Student: What is the starting design, and how does it sit on its target, a bacterial SnoaL-like domain-containing protein?

Target: MSLEEKIVSAVHTYLASFERKDLDAIIDLYADDCWIEDPVGSDRKVGKPALREFYQIAMDAGAKGTLESEIRVAGNEAAFAFCIEIETKKGPMTINPIDVMTFNEEGKITSMRAFFGPRNQRMV

Starting nanobody: QVQLVESGGGLVQAGGSLRLSCAASERADSINSMGWFRQAPGKEREFVAAIDLMFGNTDYADSVKGRFTISRDNNKNTISLQMNSLKPEDTAVYYCAASVLLGPLRPESDYEHWGQGTQVTVSS

Here is the predicted structure of the unmutated complex.
């Protein structure tokens, strides 16, 4: 598979893994030397143990991810818009982030930044 | 209705410490962010600190960074503000605020619920 094909496959796996609650599948998409900012502006979470903590919280909230745009790939980077639905005590809430990811030559994610703010969230 | 009750204000000498608390009512079924604002006499209310209750992400005003720490207690719908190295300039009424949105949130307009405030006075 080309690097582009690996990147597209990784993004689809990333989104599908939330509904399946497959924490190992999400973490295996990342390189060992990785970090995330989710949302952008928050403290960076570095390395797979920190990412496991983060994604476990999202999965416990019942996160379900749906792609909203074509995945844009340029070189070793990708950007895509998607919808995450989570459960709250008052009902479902949707968040519409744009993720920007960087990848290594093996197609593993080296960084992820999630762009969303107050205007990209609503109760359903 | 969500009700927010602040406590822990008082008089302290410069260089001292105080810990503020804010409890949200048990009817706060979908509060996802909380924060602290303050208003000194003759000044506009300003952002101090905020926390996202789901993921624990925090944000601080530059004037308090390194001296103040916001934290949450997941069991009690309660946040705290540990204020160290207090200065006369920190003298203000401190307000707790809450939002249904994932945070951390800076603008006052993103918060729907507000407490009545607690006085902090730092003497020189």
């Amino acid at each position: 598979m080309s690097l582009e094909e690996k990147i597209v496959s990784a993004v689809h796996t990333y989104l599908a893994s939330f509904e399946r609650k497959d924490l190992d599948a999400i973490i295996d998409l990342y390189a060992d030397d990785c970090w995330i900012e989710d949302p952008v502006g928050s403290d960076r979470k570095v390395g797979k143990p920190a990412l496991r903590e983060f994604y476990q919280i999202a999965m416990d909230a019942g996160a379900k991810g749906t792609l909203e745009s074509e995945i844009r790939v340029a070189g070793n980077e990708a950007a895509f818009a998607f919808c995450i639905e989570i459960e709250t005590k008052k009902g479902p809430m949707t968040i519409n982030p744009i993720d920007v990811m960087t990848f290594n030559e093996e197609g593993k994610i080296t960084s992820m930044r999630a762009f969303f703010g107050p205007r990209n969230q609503r109760m359903v | 209705q969500v009700q927010l009750v602040e406590s822990g204000g008082g008089l302290v000498q410069a260089g001292g410490s105080l810990r503020l608390s804010c409890a949200a009512s048990e009817r706060a079924d979908s509060i996802n962010s909380m924060g602290w604002f303050r208003q000194a006499p003759g000044k506009e209310r300003e952002f101090v600190a905020a926390i996202d209750l789901m993921f624990g992400n925090t944000d601080y005003a530059d004037s308090v960074k390194g001296r103040f720490t916001i934290s949450r207690d997941n069991n009690k719908n309660t946040i705290s503000l540990q204020m160290n190295s207090l200065k006369p300039e920190d003298t203000a009424v401190y307000y707790c605020a809450a939002s249904v949105l994932l945070g951390p949130l800076r603008p006052e307009s993103d918060y729907e619920h507000w407490g009545q405030g607690t006085q902090v006075t730092v003497s020189s």

Tutor: All structures and binding effects here are computed, not measured. Numbering is sequential along each chain, not an antibody scheme. The binder's CDR1 rests on target Lys89 and Lys90. In CDR2, Phe55 packs against the target's helical Phe54, Ile57 and Ala58, while Asn57 hydrogen-bonds to target Asp38 and Lys45. CDR3 meets target Ile95, Pro118 and Gln121.

Student: Suppose we edit the binder's Met54 to Leu and Val100 to Glu. Is binding predicted to drop?

Tutor: No, it's predicted to stay about level, so the start remains our reference, the design to beat. Leu54 trades target Ala61 and Ile86 for Ile57. Glu100 forms a salt bridge with target Lys90, for no evident net benefit.

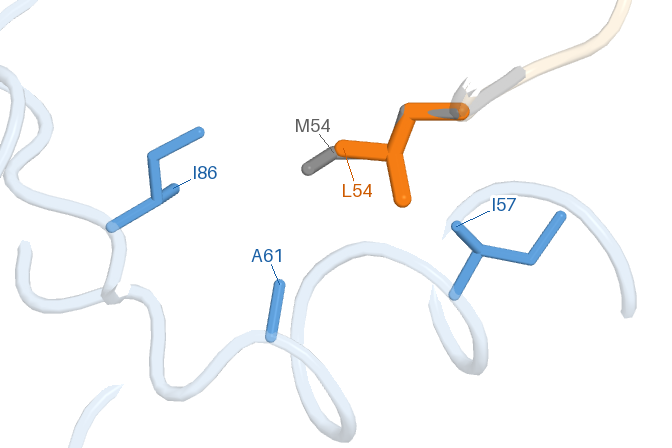
Met54 to Leu near target Ile57, Ala61 and Ile86, with the old side chain gray, the new orange and target residues blue. These views use one predicted model apiece and draw its polar contacts as dashes; the text counts only contacts that most of the models share.

Student: Claim: Asp29 to Asn with Gly103 to Thr beats the reference. Agree?

Tutor: Disagree; predicted binding is worse. Uncharged Asn29 only grazes target Lys89. Thr103 reaches target Pro39, Phe116 and Gln121, but neighboring Leu102 loses target Ile95.

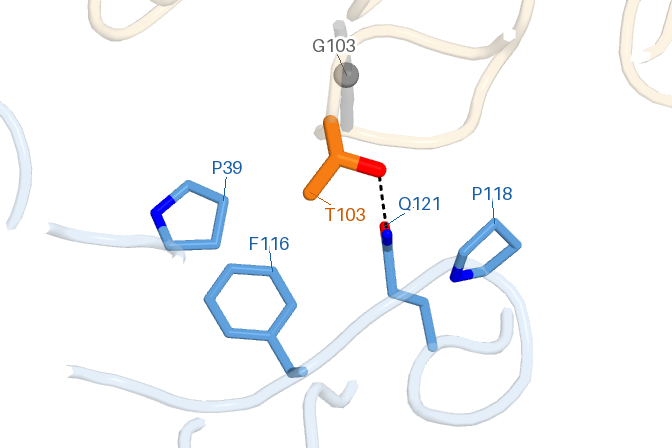
Gly103 to Thr near target Pro39, Phe116, Pro118 and Gln121.

Student: Do Phe55 to Tyr and Asn57 to Trp gain affinity?

Tutor: No, predicted affinity falls sharply, and no reliable pose emerges. Both side chains grow where the originals already touch the target, so crowding is plausible.

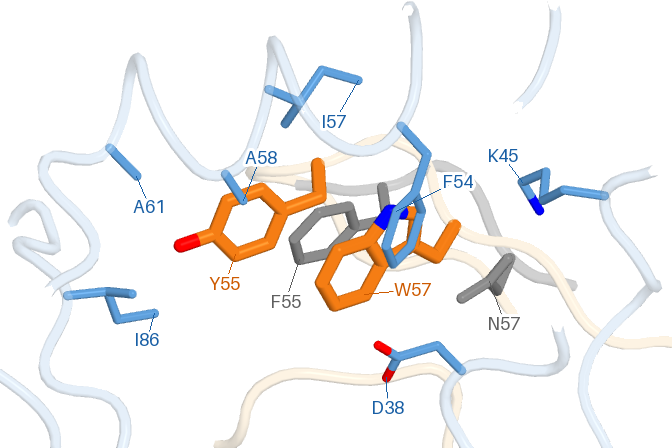
Phe55 to Tyr and Asn57 to Trp near target Asp38, Lys45, Phe54 and Ile57.

Student: Would ordering Met54 to Leu with Asn57 to Ser give me a better binder?

Tutor: Yes, by prediction, and this candidate becomes the reference. Leu54 again meets target Ile57. Ser57 keeps the hydrogen bond to target Asp38's backbone but drops Ser42 and Lys45, while binder Thr58 gains backbone and side-chain bonds to target Asp43. Perhaps the smaller serine lets CDR2 settle closer.

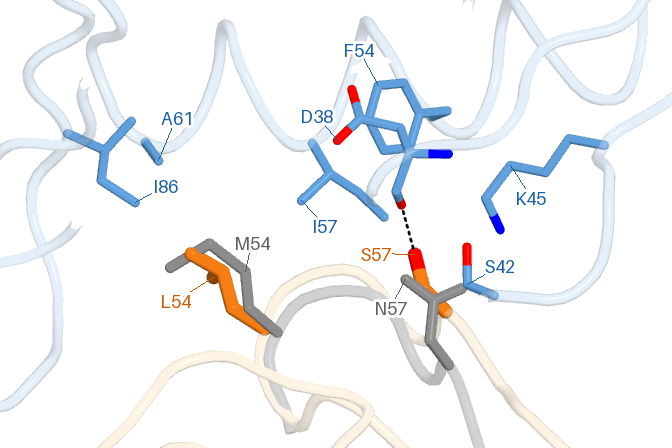
Asn57 to Ser and Met54 to Leu near target Asp38, Ser42, Lys45 and Ile57.

Student: True or false: Ser57 to Arg with Leu105 to Phe costs some binding.

Tutor: True, in the prediction. Arg57 adds a salt bridge to target Asp38, and Phe105 keeps target Pro118, but Leu102 loses target Ile95. The added bulk may disturb the fit.

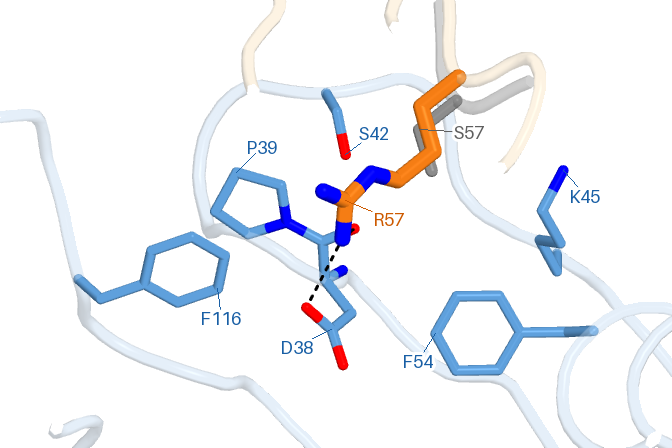
Ser57 to Arg near target Asp38, Pro39, Ser42 and Lys45.

Student: True or false: Gly56 to Glu with Val100 to Glu changes binding very little.

Tutor: False; predicted binding improves, and both enter the reference. Glu100 replaces a faint touch on target Met93 with the Lys90 salt bridge. Glu56, like the glycine, only brushes target Lys45. Acids should suit these lysines, but that bridge brought no net gain earlier, so it cannot take sole credit.

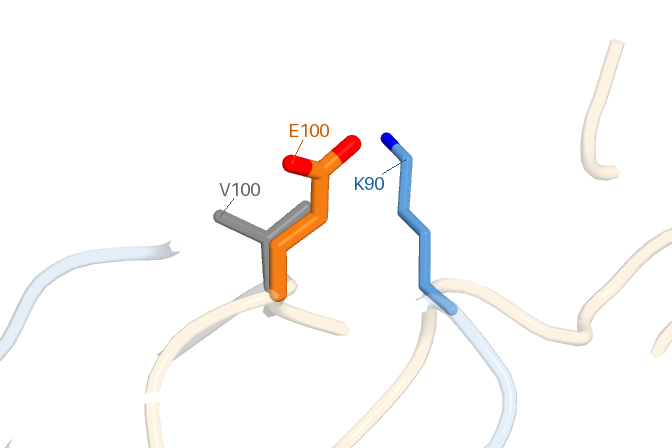
Val100 to Glu beside target Lys90.

Student: Assume Leu54 to Ala and Leu101 to Lys. Is binding predicted to drop?

Tutor: Yes, steeply. The pose shifts: Ala54 moves from target Ile57 to Thr88 and Lys89, Lys101 hardly reaches target Pro118, and Phe55 loses target Phe54 and Ala58. New CDR1 hydrogen bonds to target Lys90 apparently cannot replace that hydrophobic packing.

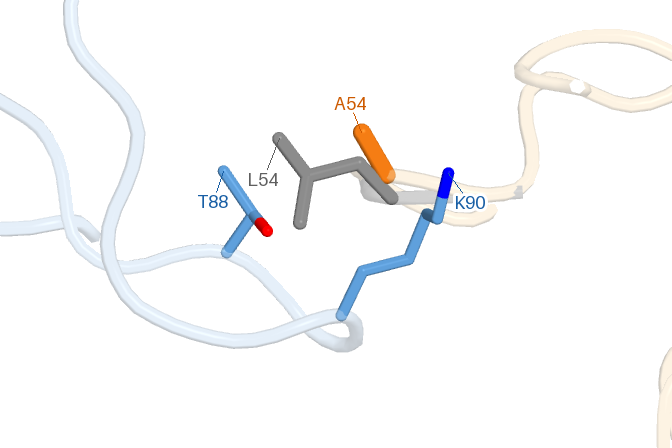
Leu54 to Ala near target Thr88 and Lys90, with the old binder overlaid on the new pose.

Student: Claim: Asp29 to Ser with Gly103 to Pro binds better. Agree?

Tutor: Disagree; it's predicted to be far worse. Ser29 still meets target Lys89 and Pro103 makes only glancing contacts, yet binder Thr58, Tyr60 and Lys65 lose interactions with target Asp43. The local contacts don't explain that distant loss.

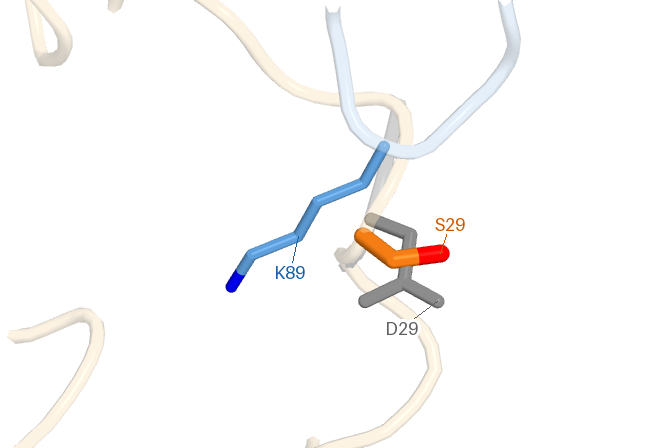
Asp29 to Ser beside target Lys89.

Student: Do Phe55 to Leu, Thr58 to Ile and Gly103 to Ile raise affinity?

Tutor: No, they lower predicted affinity. Leu55 keeps only Ala58 of the target's helical patch. Ile58, lacking a hydroxyl, retains just the backbone bond to target Asp43. Ile103's new packing on target Pro39, Phe116 and Gly117 seems not to compensate.

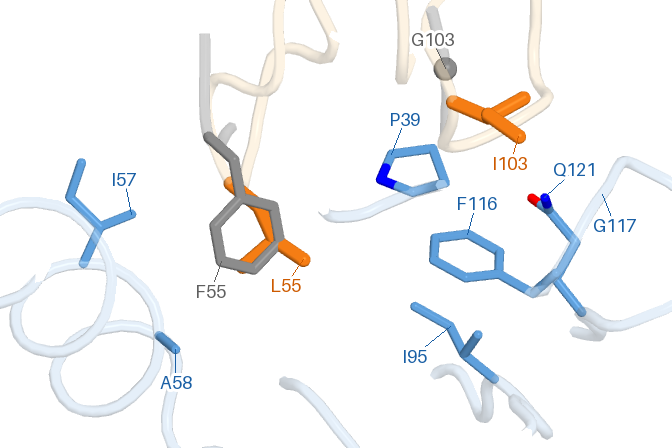
Phe55 to Leu and Gly103 to Ile near target Pro39, Ile57, Ala58 and Phe116.

Student: Would ordering Ala28 to Ser, Asn32 to Leu and Leu101 to Phe get me a better binder?

Tutor: Yes, a better predicted binder, and our new reference. Where asparagine hardly touched, Leu32 packs on target Lys89, Lys90 and Met93; lysine's long carbon stem can suit a hydrophobic partner. Binder Ile31 and Glu100 gain backbone hydrogen bonds to those lysines, though Ser57 loses its bond to target Asp38. Phe101 keeps target Pro118 and Gln121, and Ser28 skims target Lys89.

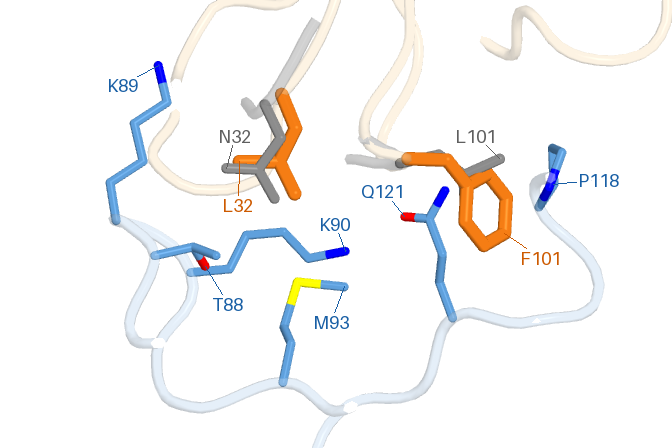
Asn32 to Leu and Leu101 to Phe near target Lys89, Lys90, Met93, Pro118 and Gln121.

Student: True or false: Ile31 to Gly with Leu32 to Val sacrifices binding.

Tutor: True, predicted binding declines. Gly31 loses the backbone bond to target Lys89, and shorter Val32 reaches only Lys90. Glu100 swaps its backbone bond to that lysine for the salt bridge.

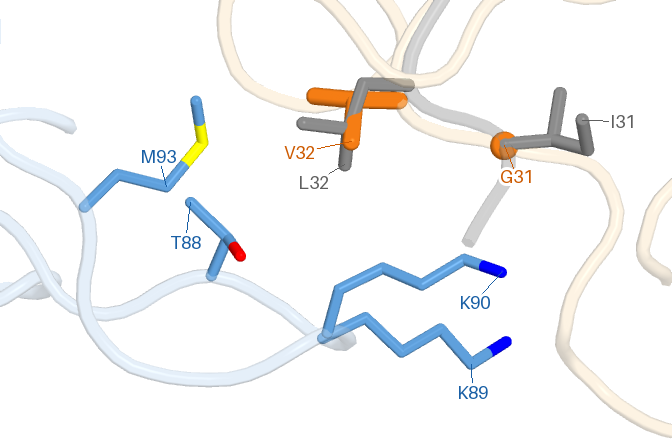
Leu32 to Val and Ile31 to Gly near target Thr88, Lys89, Lys90 and Met93.

Student: True or false: Leu32 to Asn with Thr58 to Arg makes little difference.

Tutor: False; modelled binding deteriorates. Restoring asparagine undoes the packing and both backbone bonds at the target's lysines, suggesting leucine supports them. Arg58 loses threonine's side-chain bond to target Asp43 and forms no salt bridge in exchange.

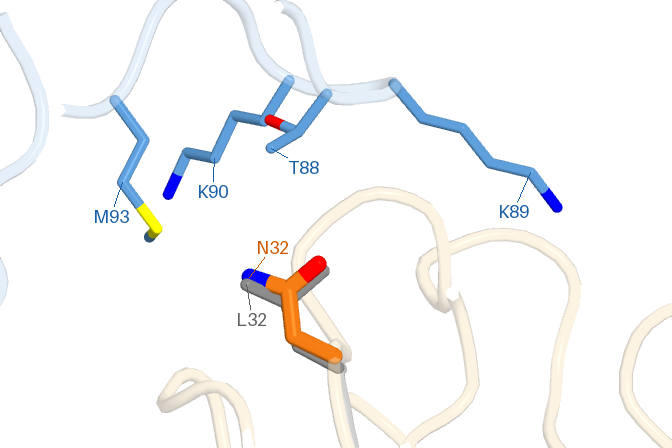
Leu32 to Asn near target Thr88, Lys89, Lys90 and Met93.

Student: Assume Ser57 to Phe and Asp59 to Glu. Is binding predicted to fall?

Tutor: Yes, heavily, with no dependable pose. Ser57 sits by target Asp38, Ser42, Lys45 and Phe54, where a ring may not fit. Glu59 preserves a negative charge that already lies near target Asp43.

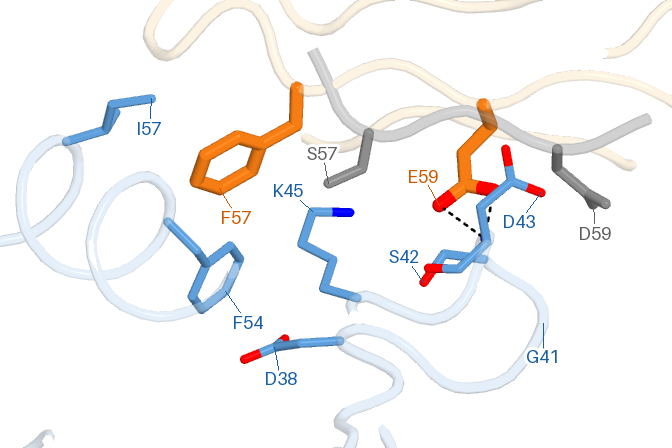
Asp59 to Glu and Ser57 to Phe near target Asp38, Ser42, Asp43 and Lys45.

Student: Claim: Leu32 to Phe with Asp110 to Phe improves on the reference. Agree?

Tutor: Disagree; predicted binding is much weaker, and the binder shifts. Phe32 leaves the target's lysines for Met93 and Met123, and Phe110 loses target Pro118. Binder Leu54 and Phe55 also lose helical contacts.

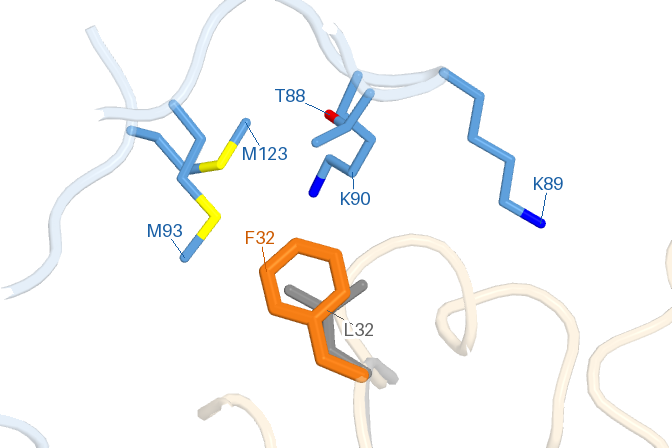
Leu32 to Phe near target Lys89, Lys90, Met93 and Met123.

Student: Do Leu32 to Glu, Phe55 to Leu and Phe101 to Asp increase affinity?

Tutor: No, predicted affinity plunges, and the pose is unresolved. Two hydrophobic contacts turn acidic and the ring against the target's helix disappears; any of these could contribute.

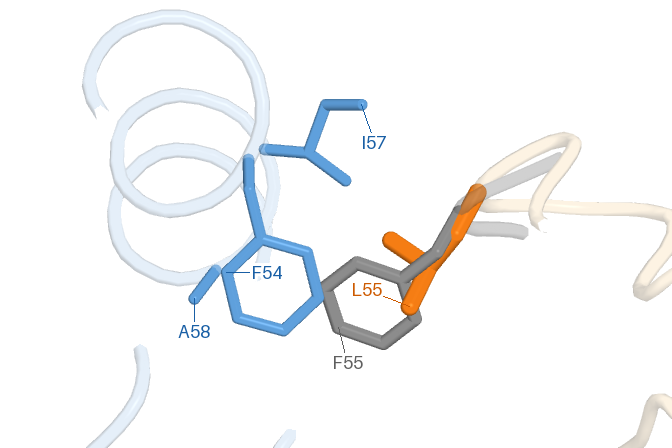
Phe55 to Leu near target Phe54, Ile57 and Ala58, with the candidate overlaid on the earlier design's pose.

Student: Should I order Asp29 to Gly with Phe55 to Tyr for better binding?

Tutor: No, it's predicted to bind far worse, in a different pose. Gly29 leaves the target's lysines. Tyr55 keeps target Phe54 but exchanges Ile57 and Ala58 for Asp38, Pro39, Ile95 and Phe116. Its hydroxyl may suit the original nonpolar patch poorly.

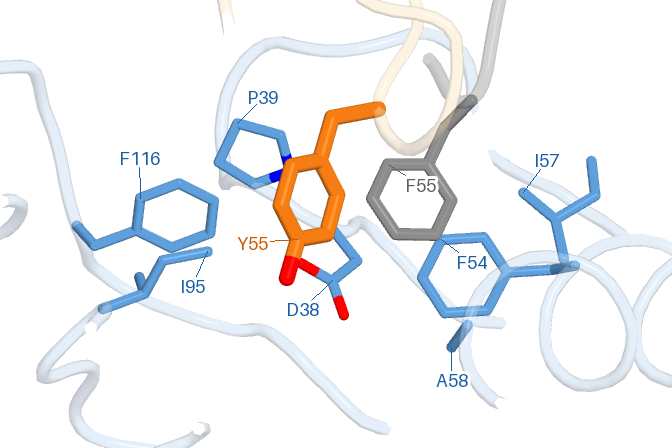
Phe55 to Tyr near target Asp38, Pro39, Phe54, Ile57, Ile95 and Phe116.

Student: True or false: Phe55 to Leu with Asp110 to Leu costs binding.

Tutor: True, and the predicted loss is large. The pose shifts, Leu55 holds only target Ile57, Leu110 leaves target Pro118, and binder Ile31 and Leu32 lose their hold on the target's lysines.

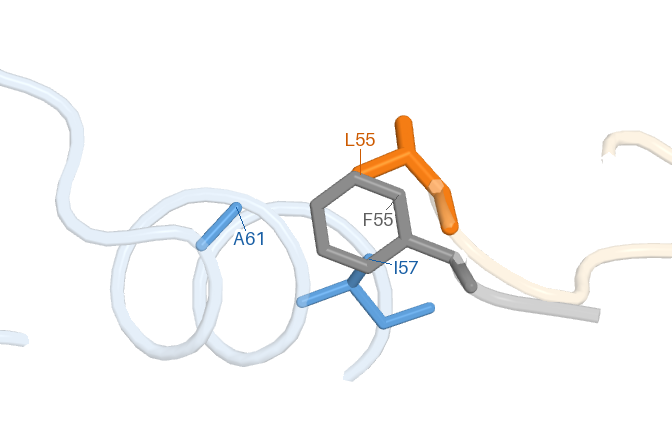
Phe55 to Leu near target Ile57 and Ala61, with the old binder overlaid on the new pose.

Student: Which design comes out best?

Tutor: The one carrying Ala28 to Ser, Asn32 to Leu, Met54 to Leu, Gly56 to Glu, Asn57 to Ser, Val100 to Glu and Leu101 to Phe. It is predicted to bind far better than the start, with a confidently modelled interface.

Its sequence: QVQLVESGGGLVQAGGSLRLSCAASERSDSILSMGWFRQAPGKEREFVAAIDLLFESTDYADSVKGRFTISRDNNKNTISLQMNSLKPEDTAVYYCAASEFLGPLRPESDYEHWGQGTQVTVSS

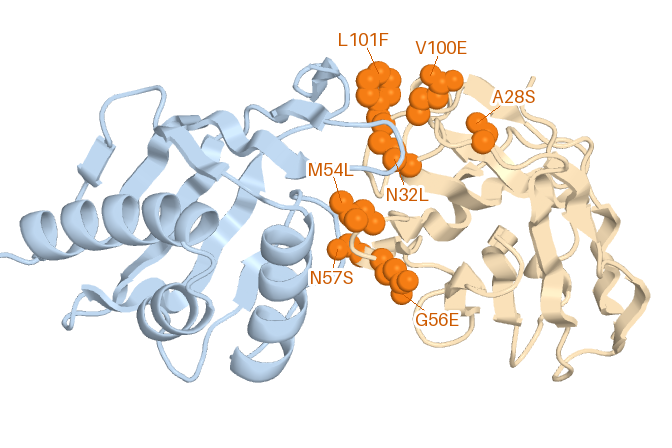
The whole final complex, target pale blue and binder pale orange, with side chains that differ from the start as orange spheres.

Student: So what does this target want from a binder?

Tutor: The predictions favor hydrophobic packing supported by backbone hydrogen bonds. Binder Leu32 suits the target's Lys89, Lys90 and Met93, with Ile31 and Glu100 bonding alongside. Leu54 and Phe55 cover the target's helix, while a small residue at binder position 57 and Thr58's hydroxyl suit the loop around target Asp43. In CDR3, the predictions favor hydrophobic Phe101 and Leu102 against target Pro118, Gln121 and Ile95.

They disfavor bulk at binder position 57, charge at 101, and replacing Asp29, Phe55, Gly103 or Asp110. Because every edit comes with others, these are inferences from combinations rather than proven single-residue effects.